# Side-chain preferences of a nanobody against a TetR family regulator

An arginine stands out on the alanine-rich helical surface examined here, part of a bacterial TetR family transcriptional regulator.

Target sequence: MATTENTDLQDTAPQGRIRRENRERILKAAELVFAEAGRAGATMADIAERAGLPKANLHYYFGTKEDLYRAVLDNILRLWLAPIDSLRPDADPAAALTAYVAAKMEASRSRPAASKVFANEILHGAAQVQEFLAKDLRRLVDAKAAVIDGWIAAGRMAPLDARQFLFMIWAVTQHYADFNVQVAALLGRKKLTRSDFDRITREVVRMVLRAAGLPEPPPHP

Starting nanobody sequence: EVQLVESGGRLVRTGGSLRLSCAASGRLSDFFVVGWFRQAPGKEREVVAAIVVSISLPWHADFVKGRFTISRDNAKNTVYLQMNSLKPEDTAVYYCAATKKASFGVDAFDYWGQGTQVTVSS

Here is the predicted structure of the unmutated complex.
């Protein structure tokens, strides 16, 4: 009678689902606290309060603040890089770049804290992401630069330095997350609205396509 | 679960105009891109136009430049393809498709309508 409890193929048990949900709550709370206070200024107590969980629960899921910080960075990197998959050899360059830049701008609008955590880690010397930069990100950049080089060689895109182009796209799109306070102030806003981001995204796409010698969408009215 | 239903395909004369509609049973805002594709007999399916849903940012293939316009009606949960200055080579089955991926490529689209026939006569 007691042998019906063990099912290996489905992780839908109440305990497994609750564990995953709490882990996600902690990661979301930690992302916000790390973005606000930085790695050094953040505390497990602040993160627990933000997550609405006891501090002991945090330690059950993550041994130390440093373990949690690494888990936050890993989560950010996994989600942040997915849009670059639109850059494929067989894609239309204007279509691929439009989709990619729009997705990067949406990430800046909807997840600015994630971008700030990553940017702050990089600005302090990238100690926690050193292997990621040297291996995984470098491989990805090399592969996507080769895609762009292929488009250029086929005459489908204007000549340019593919790596610098990718870095320019990151710099331009992530600016609206990492420096959103500055941008809002200079535009006379307390905070950038959805409407502001829609207008900016159209302009950033236009500028990226123009830099590549590709057909541009109409100017924003 | 989401169903896409095209309508508006018919026979038109060269130089004529036609508007295709794509109605969704679910929220279009659940997708990143909605696109119009076409397939002529003996040809591969090709993207005609696409729209980034959240910001209504359109993209159009070069071969329809200035003639076709993709648009979206948020209130009606519908995407349109306005087709002007139609040519016989525009004759095809036109499909509406949607994806949650940041891509306009055929292989990225997971949700497809049944298609609507557009025929352009001399």
């Amino acid at each position: 009678m007691a042998t019906t409890e063990n099912t290996d193929l489905q992780d839908t048990a109440p305990q497994g689902r609750i564990r995953r949900e709490n882990r996600e709550r902690i990661l979301k709370a930690a992302e916000l606290v790390f973005a606000e206070a930085g790695r050094a200024g953040a505390t497990m107590a602040d993160i627990a309060e933000r997550a609405g969980l006891p501090k002991a629960n945090l330690h059950y899921y993550f041994g130390t603040k440093e373990d949690l910080y690494r888990a936050v960075l890993d989560n950010i990197l996994r989600l942040w890089l997915a849009p670059i998959d639109s850059l494929r050899p067989d894609a239309d360059p204007a279509a691929a770049l439009t989709a990619y830049v729009a997705a990067k701008m949406e990430a800046s609008r909807s997840r600015p804290a994630a971008s700030k955590v990553f940017a702050n880690e990089i600005l302090h010397g990238a100690a926690q992401v050193q292997e990621f930069l040297a291996k995984d990100l470098r491989r990805l950049v090399d592969a996507k630069a080769a895609v762009i080089d292929g488009w250029i060689a086929a005459g489908r895109m204007a000549p340019l330095d593919a790596r610098q182009f990718l870095f320019m796209i990151w710099a331009v799109t992530q600016h609206y997350a990492d420096f959103n306070v500055q941008v809002a102030a200079l535009l006379g806003r307390k905070k950038l609205t959805r409407s502001d981001f829609d207008r900016i995204t159209r302009e950033v796409v236009r500028m990226v396509l123009r830099a590549a010698g590709l057909p541009e969408p109409p100017p924003h009215p | 679960e989401v169903q896409l239903v095209e309508s508006g395909g018919r026979l038109v004369r060269t130089g004529g105009s036609l508007r295709l509609s794509c109605a969704a049973s679910g929220r279009l805002s659940d997708f990143f891109v909605v696109g119009w594709f076409r397939q002529a007999p003996g040809k591969e399916r090709e993207v005609v136009a696409a729209i980034v849903v959240s910001i209504s940012l359109p993209w159009h293939a070069d071969f329809v430049k200035g003639r076709f316009t993709i648009s979206r009606d948020n209130a009606k949960n519908t995407v349109y393809l306005q087709m002007n200055s139609l040519k016989p080579e525009d004759t095809a089955v036109y499909y509406c498709a949607a994806t949650k991926k940041a891509s306009f490529g055929v292989d990225a689209f997971d949700y497809w309508g049944q298609g609507t026939q557009v025929t352009v006569s001399s």

All structures and effects on binding were a prediction model's estimates, presumably reasonable but never measured. Numbering ran sequentially along each chain. Each mutant was compared with its parent, the best design at that point.

## 1. Ser56 to Asp

Binder Ser56, in CDR2, made a backbone hydrogen bond to target Arg202. For the Asp mutant, predicted affinity declined. No reliable pose emerged to explain why a complementary charge did not help.

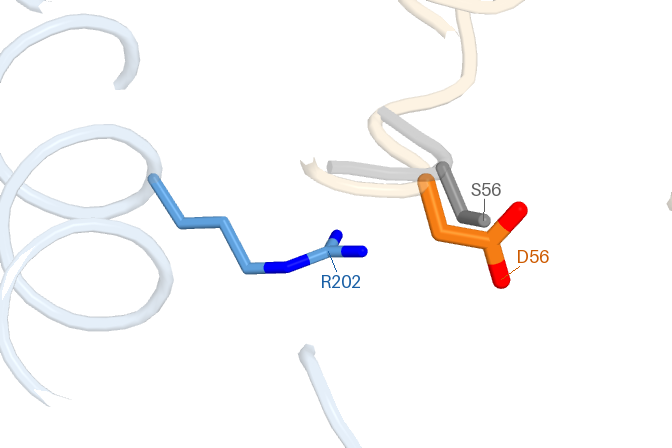
Ser56 to Asp beside target Arg202, with the old side chain gray, the new one orange and the target blue. Only one of the repeated predictions is pictured each time, with dashes for its possible hydrogen bonds; the text follows the consensus of the predictions, so the two can differ.

## 2. Leu57 to Ile

Binder Leu57, also in CDR2, lay against target Thr98, Arg202, Val205 and Pro217. The Ile mutation was a predicted gain for binding and was carried forward. Isoleucine kept the same partners, while binder Val52 lost its packing against target Ala102. The β-branched shape may have suited the loop, but the contacts did not explain the gain.

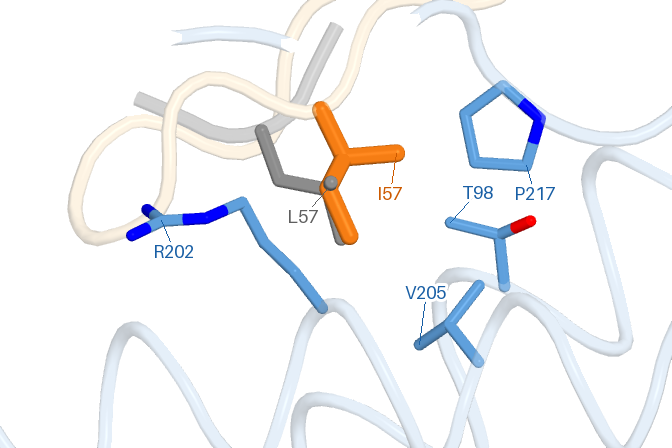
Leu57 to Ile among target Thr98, Arg202, Val205 and Pro217.

## 3. Ala102 to Met

The binder's Ala102, in CDR3, touched target Ala99. Relative to the parent, the Met mutant was predicted to bind far worse. It could not be placed with confidence; the longer side chain perhaps lacked room against the helix.

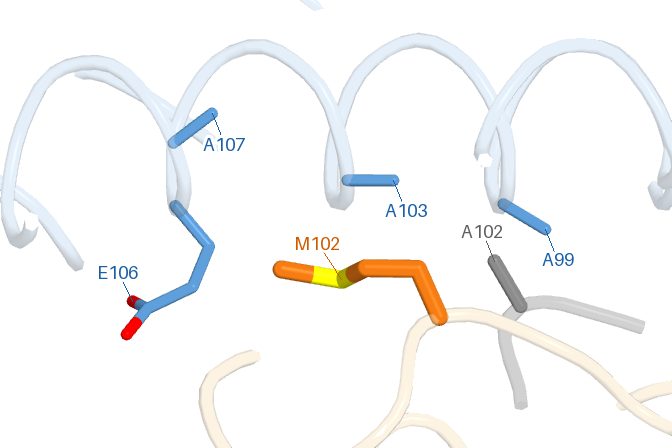
Binder Ala102 to Met near target Ala99, Ala103, Glu106 and Ala107.

## 4. Phe104 to Leu

Binder Phe104, in CDR3, rested on target Ala95. Mutation to Leu amounted to a large predicted setback. The pose was uncertain, but hydrophobicity alone apparently could not replace a flat ring lying over alanine.

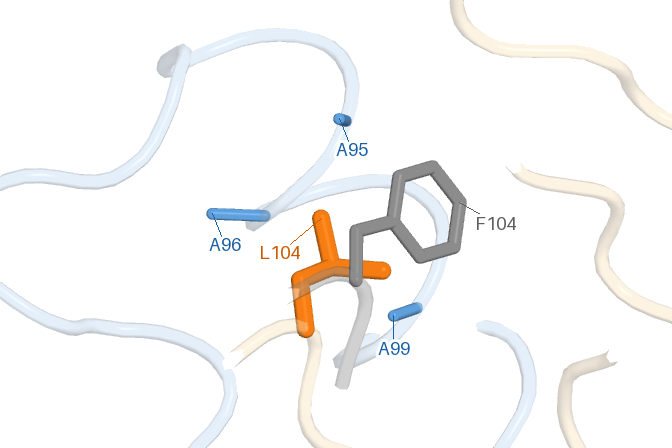
Phe104 to Leu near target Ala95, Ala96 and Ala99.

## 5. Phe32 to Asn

Binder Phe32, in CDR1, covered target Ala102 and Ala103. The Asn mutant was expected to associate far less readily than the parent. No dependable complex resulted, and a small polar amide was probably a poor partner for these methyl groups.

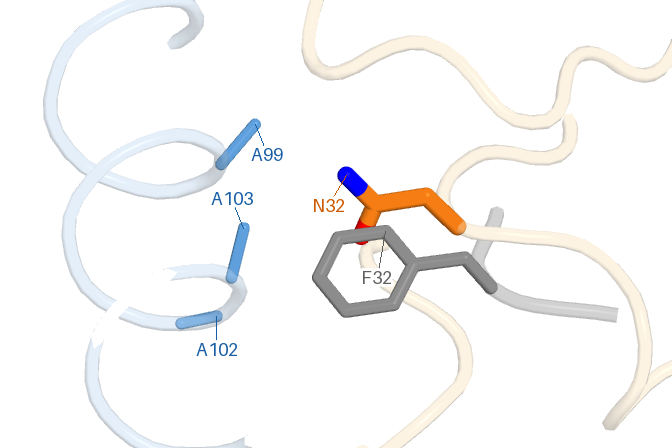
Phe32 to Asn beside target Ala99, Ala102 and Ala103.

## 6. Phe32 to Trp

Tryptophan next replaced the same binder ring over target Ala102 and Ala103. Prediction placed this mutant far below the parent. Its contacts remained unresolved, although the result suggested that ring size or shape mattered beyond aromatic character.

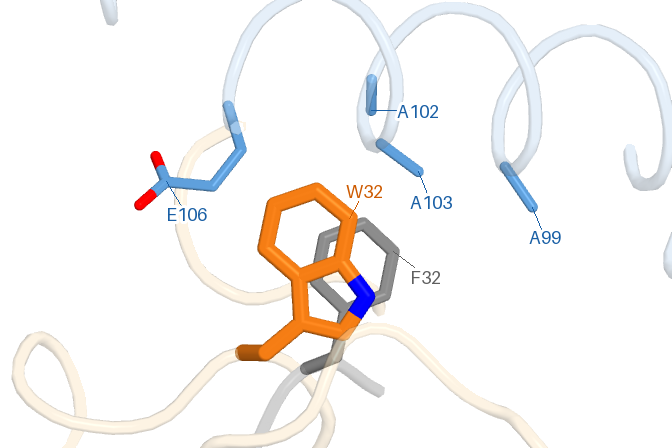
Phe32 to Trp beside target Ala99, Ala102, Ala103 and Glu106.

## 7. Phe104 to Glu

Glutamate replaced the binder ring that contacted target Ala95. For this mutant, computed affinity fell steeply. No convincing pose was found; a carboxylate would presumably pay to shed water against alanine without gaining a charged partner.

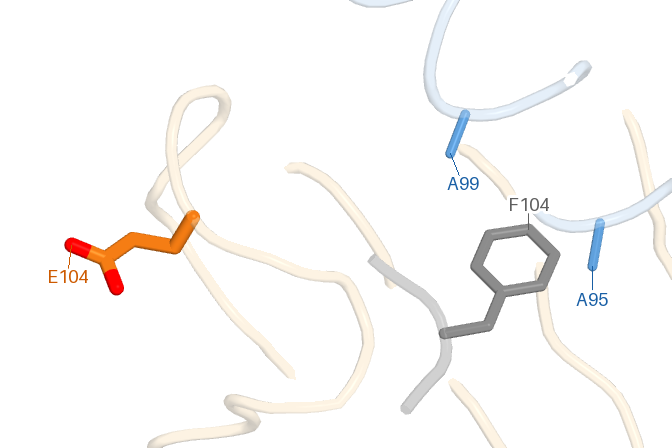
Phe104 to Glu, superimposed on the parent's pose, near target Ala95 and Ala99.

## 8. Val52 to Tyr

Binder Val52, in CDR2, only grazed target Thr98 and Ala102. Mutation to Tyr was a large loss for modelled binding. The arrangement was uncertain, but the space beside valine may have been too small for a phenol ring.

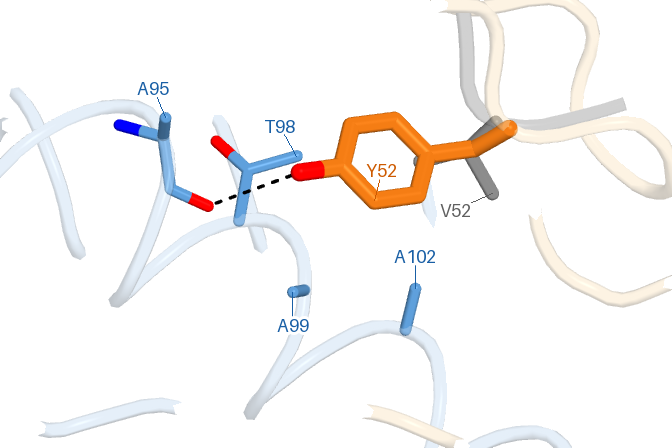
Val52 to Tyr near target Ala95, Thr98, Ala99 and Ala102.

## 9. Gly105 to Met

Binder Gly105, in CDR3, had no persistent contact with the target. Relative to the parent, the Met mutant was predicted to bind far better, and Met105 was retained alongside Ile57. Methionine reached target loop residues Arg88, Asp90 and Ala91, while binder Ala102 gained contact with target Pro83. The flexible side chain probably extended the interface over unused surface and helped seat CDR3.

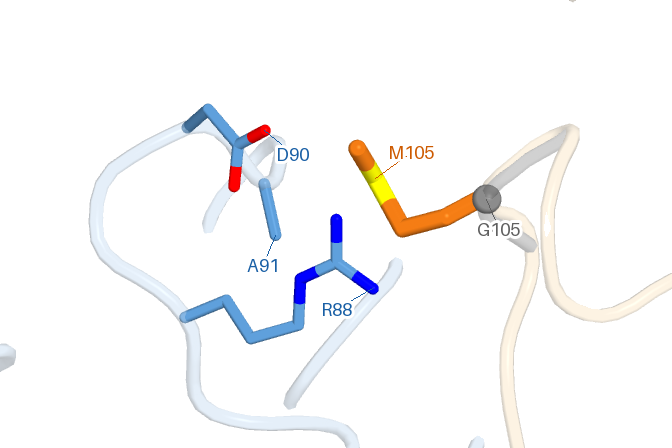
Gly105 to Met beside target Arg88, Asp90 and Ala91.

## 10. Asp107 to Tyr

Binder Asp107, in CDR3, formed a salt bridge with target Arg88. The Tyr mutation represented a predicted setback. Tyrosine leaned on that arginine and hydrogen-bonded to it, but binder Met105 lost contact with it, as did binder Phe104 with target Ala99. The new interactions apparently did not repay the lost charge pairing and packing.

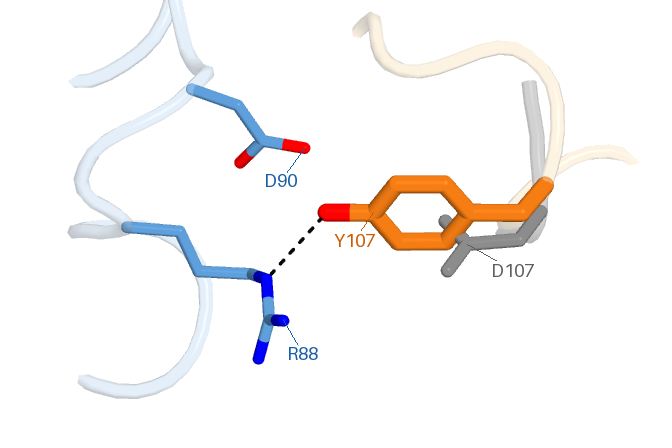
Asp107 to Tyr beside target Arg88 and Asp90.

## 11. Ala102 to Phe

Binder Ala102 now touched target Pro83 and Ala99. The Phe mutant was expected to associate much less readily than the parent. The ring gave up both partners and met target Ala103 instead. Together with the methionine result at this position, this implied room for only a small residue.

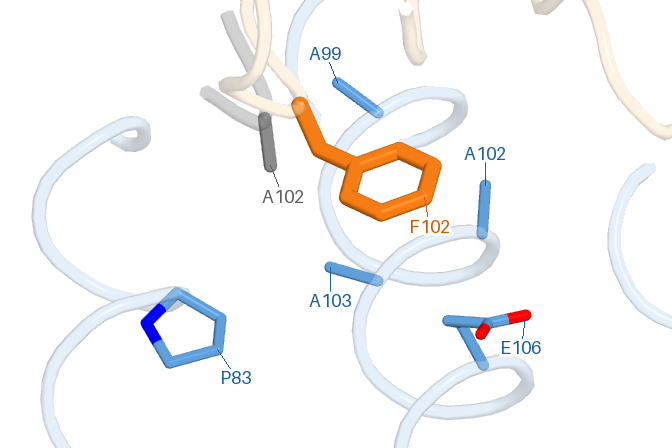
Binder Ala102 to Phe among target Pro83, Ala99, Ala102, Ala103 and Glu106.

## 12. Phe32 to Tyr

This mutation added a hydroxyl to the binder ring covering target Ala102 and Ala103. Modelling ranked the mutant far below the parent. Tyrosine hydrogen-bonded to the backbone of target Ala99, Ala102 and Ala103, but retained packing only with Ala103. As with Asn and Trp, losing phenylalanine's close nonpolar fit was the likely cost.

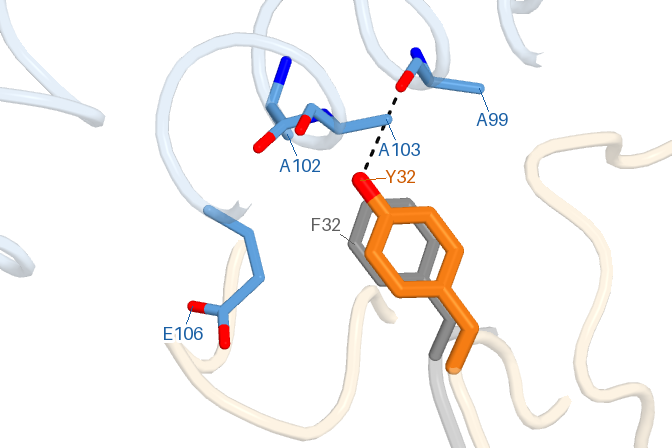
Phe32 to Tyr beside target Ala99, Ala102, Ala103 and Glu106.

## 13. Phe104 to Leu in the Met105 parent

In this parent, binder Phe104 spanned target Ala95 and Ala99. For the Leu mutant, predicted affinity again dropped sharply. Leucine reached only Ala95. Binder Trp59 and Ala102 lost target Ala94 and Pro83, respectively, and binder Asp62 moved away from the like-charged target Asp92. The ring thus seemed to support the wider interface.

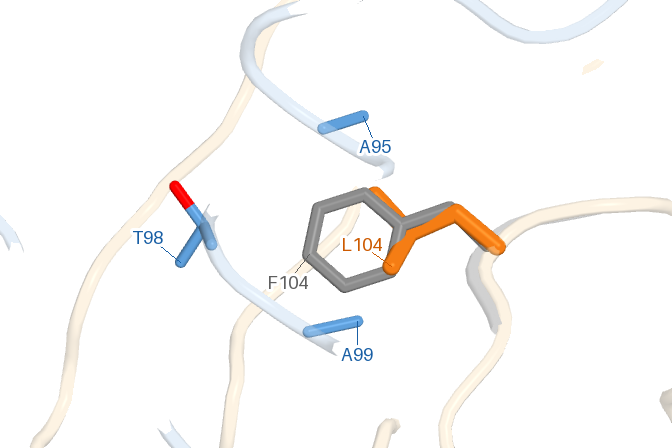
Phe104 to Leu near target Ala95, Thr98 and Ala99.

## 14. Trp59 to Val

Binder Trp59, in CDR2, lay across target Asp92, Ala94 and Ala95 and hydrogen-bonded to Asp92. Mutation to Val was a loss for computed binding. Valine kept only Ala95, and binder Ala102 parted from target Pro83. Both the indole's breadth and its hydrogen bond may have contributed.

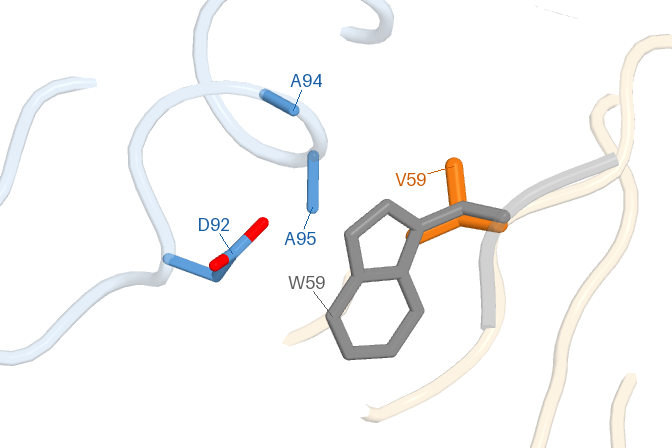
Trp59 to Val beside target Asp92, Ala94 and Ala95.

## 15. Met105 to Pro

Binder Met105 ran along target Arg88, Asp90 and Ala91. Compared with the parent, the Pro mutant was predicted to bind far worse. Proline touched only Arg88, while binder Trp59, Asp62 and Ala102 drew away from target Ala94, Asp92 and Pro83, respectively. Like glycine, proline probably lacked reach, and it may also have distorted CDR3.

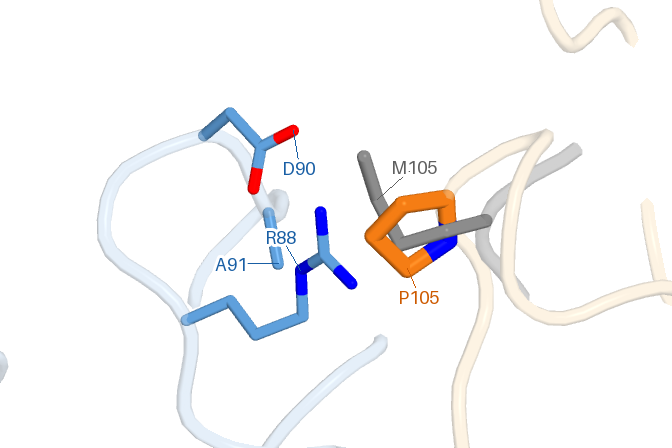
Met105 to Pro beside target Arg88, Asp90 and Ala91.

## 16. Ile55 to Ala

Binder Ile55, in CDR2, contacted target Asp198 and Thr201 and made a backbone hydrogen bond to target Arg202. The Ala mutation was a predicted improvement and was kept. Alanine preserved these interactions, while binder Val52, Ile57 and Phe104 gained contacts with target Ala102, Thr201 and Thr98, respectively. Removing bulk plausibly let the nanobody settle closer.

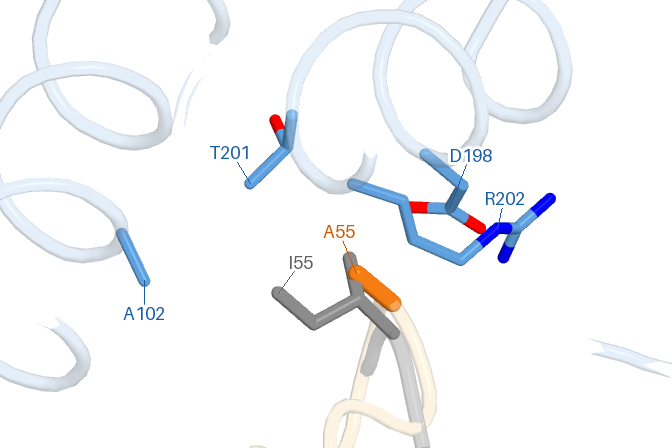
Ile55 to Ala with target Ala102, Asp198, Thr201 and Arg202.

## The final design and the target's preferences

The best design combined Leu57 to Ile, Gly105 to Met and Ile55 to Ala. It had a confidently modelled interface and was predicted to bind far better than the starting nanobody.

Final sequence: EVQLVESGGRLVRTGGSLRLSCAASGRLSDFFVVGWFRQAPGKEREVVAAIVVSASIPWHADFVKGRFTISRDNAKNTVYLQMNSLKPEDTAVYYCAATKKASFMVDAFDYWGQGTQVTVSS

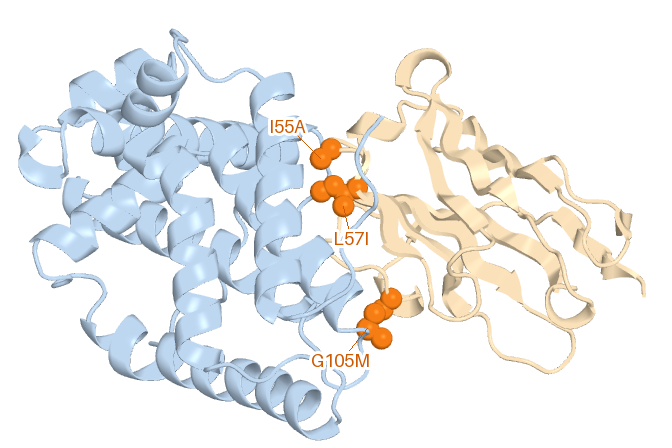
The final complex, with the target pale blue, the binder pale orange and side chains differing from the start as orange spheres.

The predictions favored phenylalanine at binder positions 32 and 104 and tryptophan at 59, spread over the target's alanine-rich surface, with compact residues at binder positions 52 and 102. Against the target loop around Arg88, they favored methionine's reach at binder position 105 and aspartate's charge at 107. Near target Arg202, they preferred a small alanine at binder position 55, its backbone hydrogen bond intact, and isoleucine at 57.

They disfavored added bulk at binder positions 52 and 102, the tested replacements for any of the three aromatic residues, aspartate at 56, proline at 105 and tyrosine at 107. On this surface, new hydrogen bonds were not predicted to compensate for disturbed packing.